Scientist: The target is an ATP-binding protein from Actinomadura: MTDTIVLKPVPESIKTARDAVSLVASVWGINDYIPRVVVSELVTNAVRHSAPDDHIVVRAYQMNGKRFIEVWDQADGMPRTQTPAETDECGRGLILLSFLVERWGVRPLNERGKVVYAELRP

The starting design is a 93-residue minibinder: ETIAEQILRRLRERYGINLKPEEPDDDDDDDDDDSLYLSMQPGTTSDGRHYYRVRLTNPKTGEVQNVYFFSNDDDDDPDYMARAIAWILRRQR

Here is the predicted structure of the unmutated complex.
């Protein structure tokens, strides 16, 4: 069974995402501090890069003994084009994330959007 | 027309995605296809936030996927929900 959360790209969605990963962390039997910080950074990034009618998807799951948090965003029907300033802001937040997680990465989606994923430490 | 029916129609007409409506005891197997079943249930969190849970069920495998839509107000928007579901279904790996 997979649980997926769809959010509007507004700052209020960050709290909803945090509360959702707290419930998931409880099911996993782990402390929710890191998961909440991770999803906050990922959703903040997604909100910053999204258009008002876009969707943000949050997924948290466990696979092969590893735990993941993913956040999907979407472009306005076009692949997202980075600007240096926006990339710098996102890069700083994601650099801080690298100290909190085992690894993270970015994967483009076929038609539009991207996935930013994080593997939590054991 | 319910919100779930509106979503199913939009998925079919705009995105070419044919899902079947699901009821808890519905075993309608009318064309032996692999279409996912969709049901929808509103809910409220313990702190009072409203959501819709869209359940997508694969009748061949029994796998279930729940897609939750949270709103900052009570607006029901089947266009928004259908677009998200289509996006999710086309992008799963």
């Amino acid at each position: 069974m997979t649980d997926t959360i769809v959010l509007k790209p507004v700052p209020e969605s960050i709290k909803t995402a945090r509360d959702a990963v707290s419930l998931v962390a409880s099911v996993w039997g782990i402390n929710d501090y890191i998961p909440r910080v991770v999803v906050s950074e990922l959703v903040t990034n997604a909100v910053r890069h999204s258009a008002p009618d876009d969707h943000i998807v949050v997924r948290a799951y466990q696979m092969n003994g590893k735990r993941f948090i993913e956040v999907w965003d979407q472009a306005d029907g076009m692949p997202r084009t980075q600007t240096p300033a926006e990339t710098d802001e996102c890069g700083r937040g994601l650099i801080l994330l690298s100290f909190l997680v085992e690894r993270w990465g970015v994967r483009p989606l076929n038609e539009r959007g991207k996935v930013v994923y994080a593997e939590l430490r054991p | 027309e319910t919100i779930a029916e509106q979503i199913l129609r939009r998925l079919r007409e705009r995105y070419g995605i044919n899902l079947k409506p699901e009821e808890p005891d519905d075993d309608d197997d009318d064309d032996d296809d692999d279409s996912l079943y969709l049901s929808m249930q509103p809910g409220t969190t313990s702190d009072g936030r409203h959501y819709y849970r869209v359940r997508l069920t694969n009748p061949k495998t029994g796998e279930v996927q729940n897609v939750y839509f949270f709103s900052n107000d009570d607006d029901d928007d089947p266009d928004y929900m259908a677009r998200a579901i289509a996006w999710i279904l086309r992008r799963q790996r």

Where do they meet?

Colleague: The binder's third strand pairs with the target's N-terminal strand around T4 to V6. Its second helix lies across target H55, V57 and W72, reaching the loop at L109 to E111, while its second strand faces the target helix bearing K15, T16 and D19. None of these binders has been made or tested, so every structure and outcome is a prediction. Each step is compared with the template, the best design so far.

Scientist: Take F69D/R91M. Binder F69 packs on target V6, and R91 lies against target W72 and L109, near the like-charged R107. Briefly, what does this do to binding?

Colleague: It is predicted to impair it, so the template stays. M91 keeps that packing and adds target N110 and E111. D69 stops packing on target V6 and makes backbone hydrogen bonds with T4 and V6, while the binder's bonds to T2 vanish. The strand pairing seems to slip, perhaps because aspartate suits a hydrophobic contact poorly, though either edit could contribute.

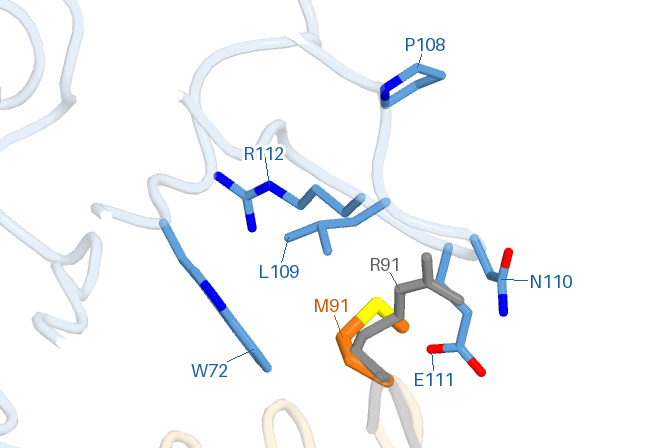
R91M near target W72 and L109 to E111, with the old side chain gray, the new one orange and target residues blue. Dashes in these pictures mark polar contacts in a single prediction; a bond that most other predictions lack is treated as absent in the text.

Scientist: Binder R49 forms a salt bridge with target D19 and a hydrogen bond with T16, and A84 touches target V6 and H55. If R49H/A84L were made, would binding suffer?

Colleague: Yes, predicted binding suffers badly, and both edits are dropped. H49 loses the salt bridge and only grazes target T16. L84 keeps the same partners, but binder Y80 and R83 lose contacts nearby. Histidine may be too short, or leucine may crowd the helix; the two effects cannot be separated.

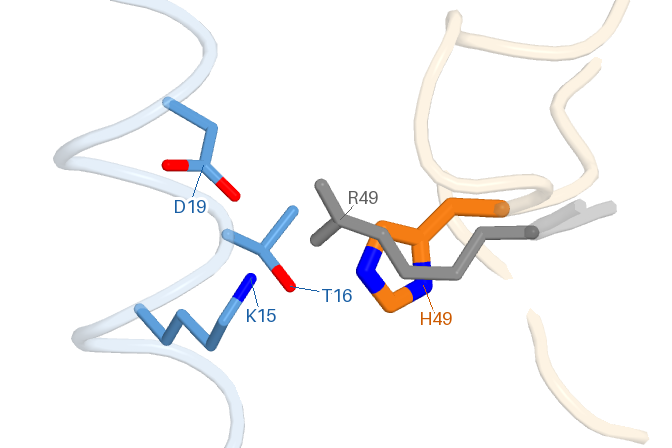
R49H beside target K15, T16 and D19.

Scientist: Try R91N alone, replacing the arginine on target W72 and L109. Better, worse or a tie?

Colleague: Better, by prediction, and it becomes the template. N91 keeps both packing partners and hydrogen-bonds to the backbone of target N110 and E111. A short, neutral amide probably suits that loop, and it also removes the positive charge near target R107.

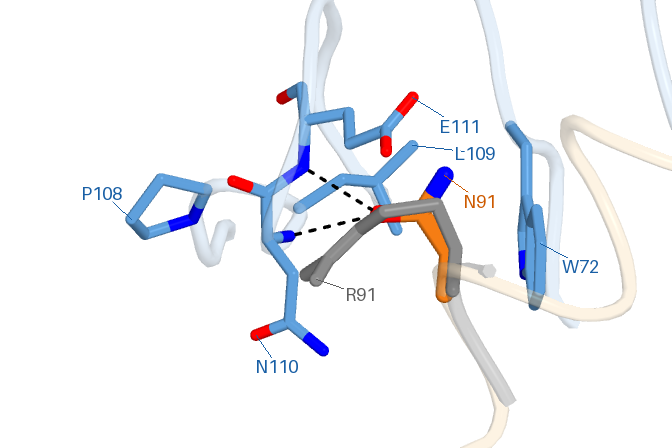
R91N beside target W72 and the loop from P108 to E111.

Scientist: Binder I88 rests on target V57, and Q92 on target W72. Is I88S/Q92Y expected to keep, gain or lose binding?

Colleague: It is likely to lose a great deal, so neither edit is kept. S88 leaves target V57 and hardly reaches W72, while Y92 lies against target R59. Replacing a hydrophobic side chain with a small polar one is a plausible cause, but the tyrosine may share the blame.

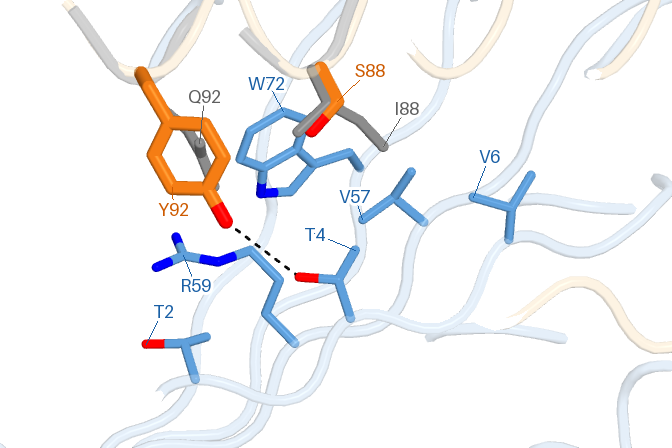
I88S/Q92Y near target V57, R59 and W72.

Scientist: Binder F70 packs against target I5 and T16. In what direction, if any, would F70Q move binding?

Colleague: In the model it stays about put, and F70 remains. Q70 gives up the packing but forms a hydrogen bond with target T16, which may offset the loss.

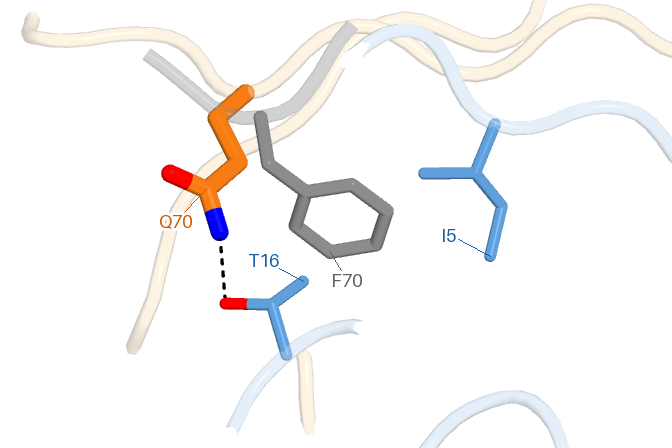
F70Q beside target I5 and T16.

Scientist: Now D47A/F69Y. In this template binder D47 has no lasting target contact, and F69 sits on target V6. The effect on binding, in brief?

Colleague: The pair is predicted to impair it and is set aside. A47 makes no steady contact either. Y69 still touches target V6, but binder Y68 loses its packing on target I5, and V64 its backbone bond to target T2. The added hydroxyl may disturb the strand, although F69Y is not isolated here.

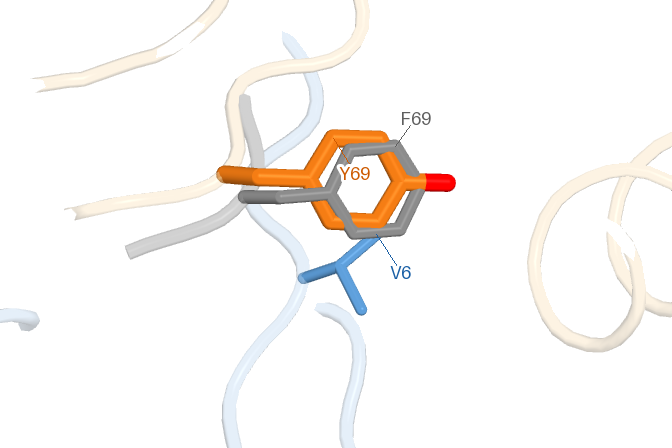
F69Y beside target V6.

Scientist: Binder N66 pairs through its backbone with target T2 and T4, and also hydrogen-bonds to D3. Would binding suffer with N66Q?

Colleague: Yes, severely in the prediction, so N66 stays. The variant cannot be placed on the target with confidence, which leaves no new contacts to interpret. One extra methylene might upset the fit at this end of the strand, but that is a guess.

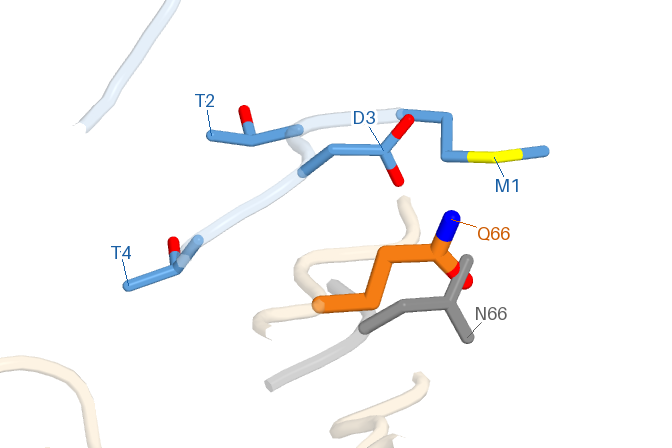
N66Q near target M1 to T4, with the variant laid onto the earlier design's pose.

Scientist: Binder Y80, on the second helix, contacts target V6, K8 and H55. Would you call Y80W better, worse or a tie?

Colleague: Predicted to be better, and it joins R91N in the template. W80 keeps those partners, adds target L7 and hydrogen-bonds to H55. Binder F70 gains packing on target L7 and a backbone bond with V6, although R83 lets go of target H55. The larger indole probably fills this site more fully and helps seat the neighboring strand.

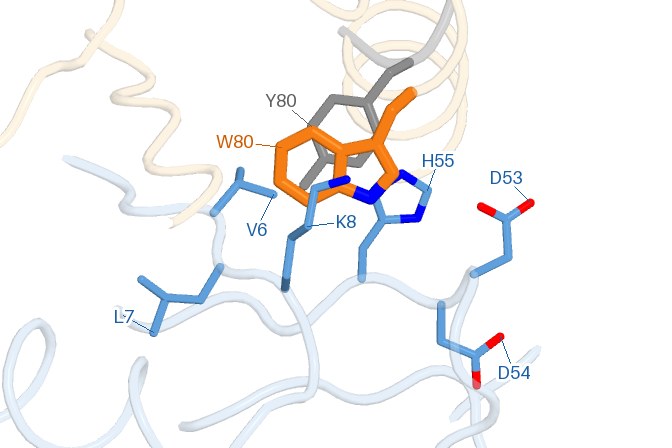
Y80W among target V6 to K8 and D53 to H55.

Scientist: Binder D26 is in an acidic loop, with no steady hold on the target. Should D26R keep, gain or lose binding?

Colleague: It is likely to keep it, and the template is unchanged. R26 finds no stable partner either, so the reversed charge is presumably too far away to matter.

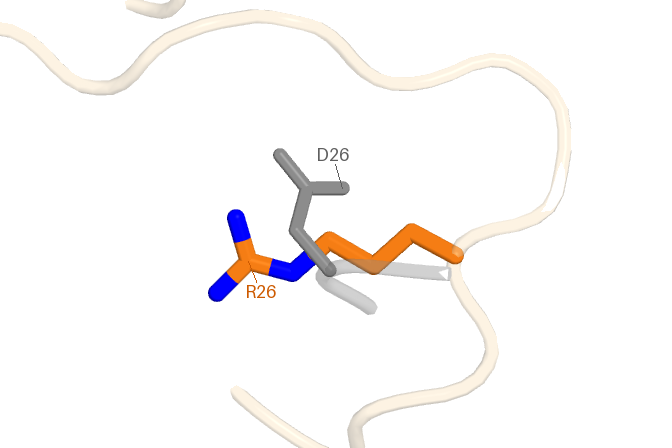
D26R, with no target residue close enough to draw.

Scientist: Consider F69I/D76F. Binder F69 touches target V6, while D76, in a loop, has no regular target contact. Which way, if any, does binding move?

Colleague: Upward, in the prediction, and both edits enter the template. I69 still packs on target V6, F76 makes no steady contact, and binder W80 gains a hydrogen bond to the backbone of target D53. Isoleucine is hydrophobic and favors strands, which could help, but neither edit can be credited alone.

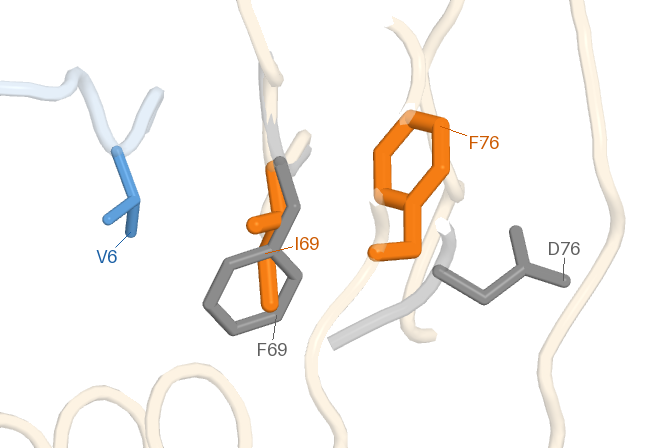
F69I/D76F, with target V6 drawn.

Scientist: Binder A84 packs on target V6 and H55, and its backbone now hydrogen-bonds to H55. Briefly, A84G and binding?

Colleague: No real effect is predicted, so A84 stays. G84 loses the packing but retains the backbone bond, suggesting that the methyl group contributes little.

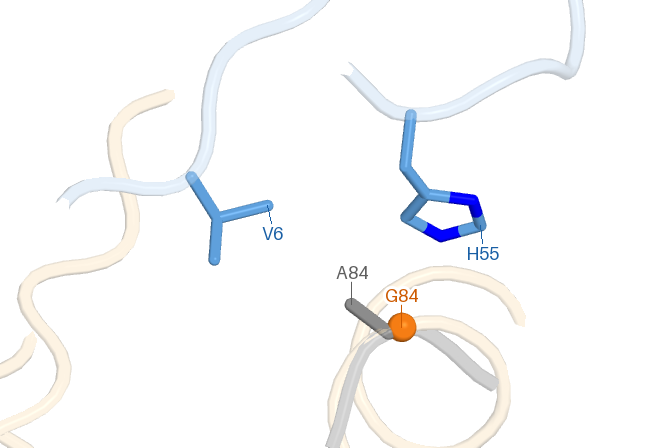
A84G beside target V6 and H55.

Scientist: Binder D47 now has a salt bridge with target K15, though it also lies near the like-charged D19. Binder Q65 just brushes target T4. If D47A/Q65D were made, would binding suffer?

Colleague: No, it is expected to hold steady, and neither edit is adopted. A47 only skims target K15 and D19, and D65 scarcely meets target T2. Losing an attraction and a repulsion together may cancel out. That also casts more suspicion on F69Y in the earlier pair, though the template differs.

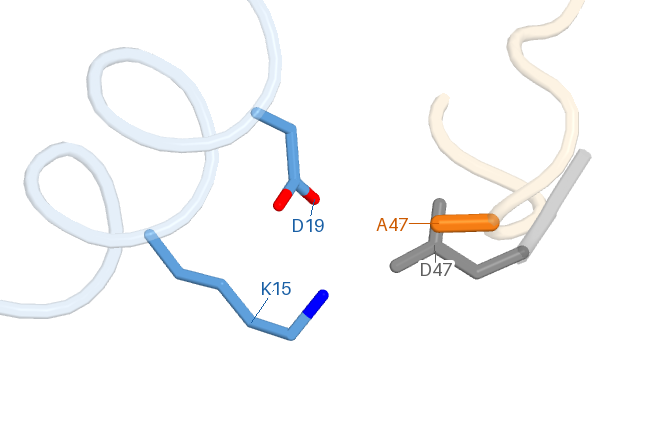
D47A beside target K15 and D19.

Scientist: Binder R90 lies against target E111 and forms a salt bridge with it. Is R90K better, worse or a tie?

Colleague: A predicted tie, leaving R90 in place. K90 still touches target E111 without the salt bridge. That bridge may be worth little, or the retained positive charge may be enough.

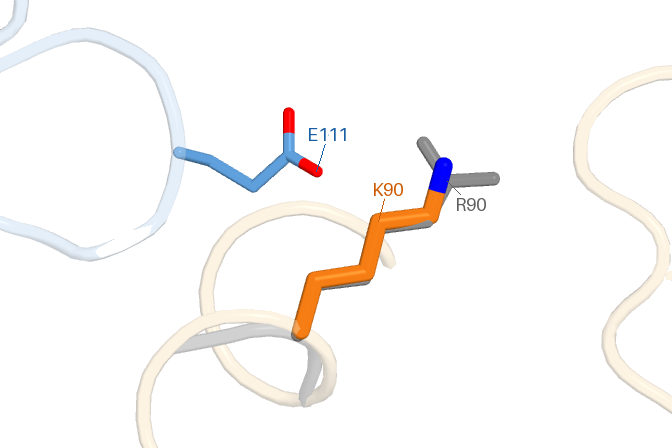
R90K beside target E111.

Scientist: Binder H50, on the second strand, has no consistent target contact. Is H50R expected to keep, gain or lose binding?

Colleague: It is likely to keep it, so H50 remains. R50 does not engage the target either. Binder N72 picks up a contact with target V10, apparently to little effect.

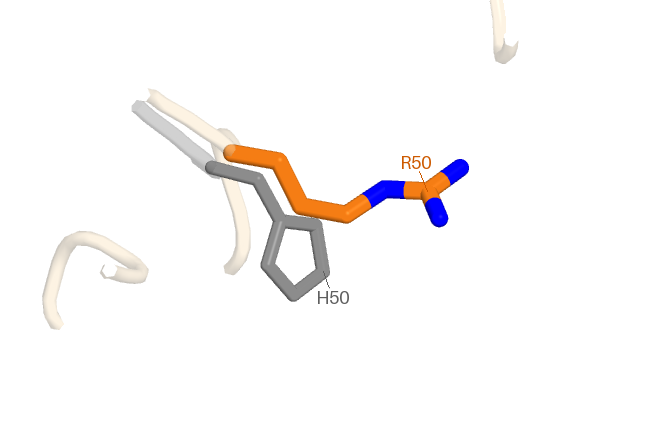
H50R, with no target residue near enough to show.

Scientist: Take F70Q on the current template, where binder F70 packs on target I5, L7 and T16 and pairs through its backbone with V6. In what direction, if any, does binding move?

Colleague: Downward in the model, so F70 is retained. Q70 keeps the backbone bond and touches target T16, but loses I5 and L7 and lacks its earlier hydrogen bond to T16. Since Y80W the ring also reaches target L7, so there is probably more to lose. An edit that is neutral in one template can be costly in another.

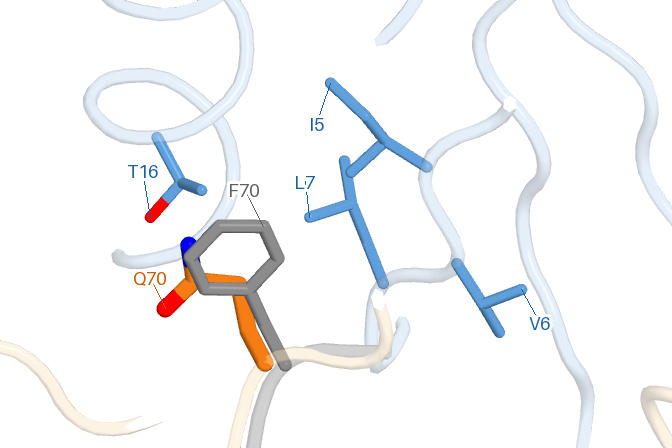
F70Q beside target I5, V6, L7 and T16.

Scientist: Binder S71 makes only glancing contact with target K8. In short, what does S71D do to binding?

Colleague: Essentially nothing, by prediction, and it is not carried forward. D71 remains at the fringe of target K8. Binder D74 gains a salt bridge with that lysine and R49 packs on target D19, without a clear benefit. Exposed salt bridges often add little because water competes for the charges.

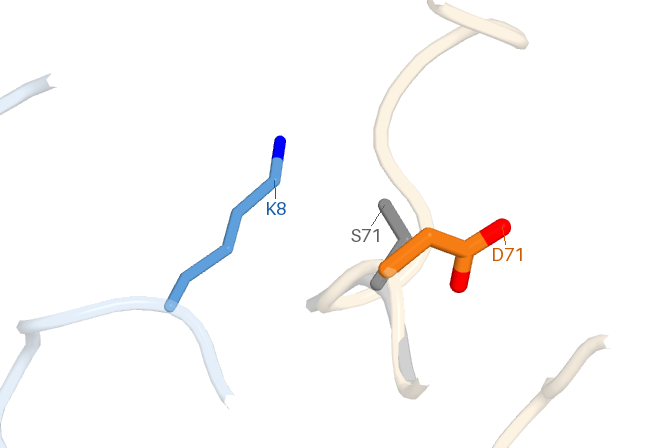
S71D near target K8.

Scientist: Binder V64, on the third strand, has no persistent target contact in this template. Would V64I make binding suffer?

Colleague: No, it is predicted to hold steady, and V64 stays. I64 is also without a steady partner, so the extra carbon seems to have nothing on the target to pack against.

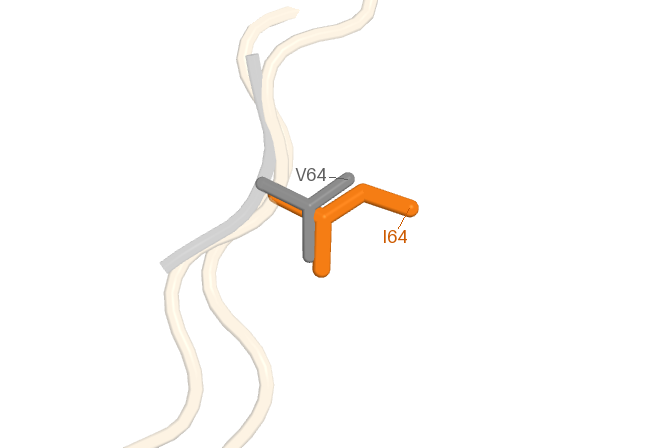
V64I, with no target residue within drawing range.

Scientist: Which design comes out best overall?

Colleague: The one carrying F69I/D76F/Y80W/R91N, predicted to bind far better than the start, with a confidently modelled interface: ETIAEQILRRLRERYGINLKPEEPDDDDDDDDDDSLYLSMQPGTTSDGRHYYRVRLTNPKTGEVQNVYIFSNDDDFDPDWMARAIAWILRNQR

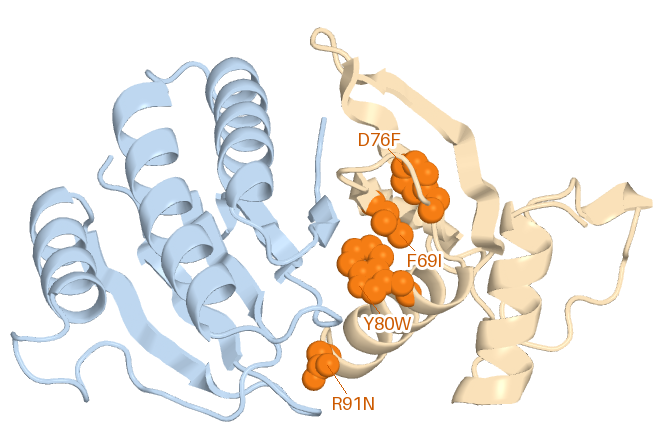
The whole final complex, with the target pale blue, the binder pale orange and side chains that differ from the start as orange spheres.

Scientist: So what does this target want from a binder?

Colleague: The predictions favor a strand paired with target T4 and V6 through binder N66, Y68 and F70. It carries asparagine at 66, a hydrophobic residue such as isoleucine at 69, and phenylalanine at 70 to cover target I5, L7 and T16.

On the helix, they favor tryptophan at 80 against target V6 to K8 and H55, a small residue at 84, and hydrophobic I88 on target V57. Binder W87 spans target H55, V57, W72 and L109, though no edit probes it. At 91, a short neutral amide suits the backbone of target N110 and E111. Binder R49 is worth keeping by target T16, while the edits at 26, 47, 50, 64, 65, 71 and 90 offer no clear predicted gain.

The edits to avoid are N66Q and, once W80 is present, F70Q. Aspartate or tyrosine at 69, histidine at 49, leucine at 84, serine at 88 and tyrosine at 92 are also suspect, although each appears only alongside another edit.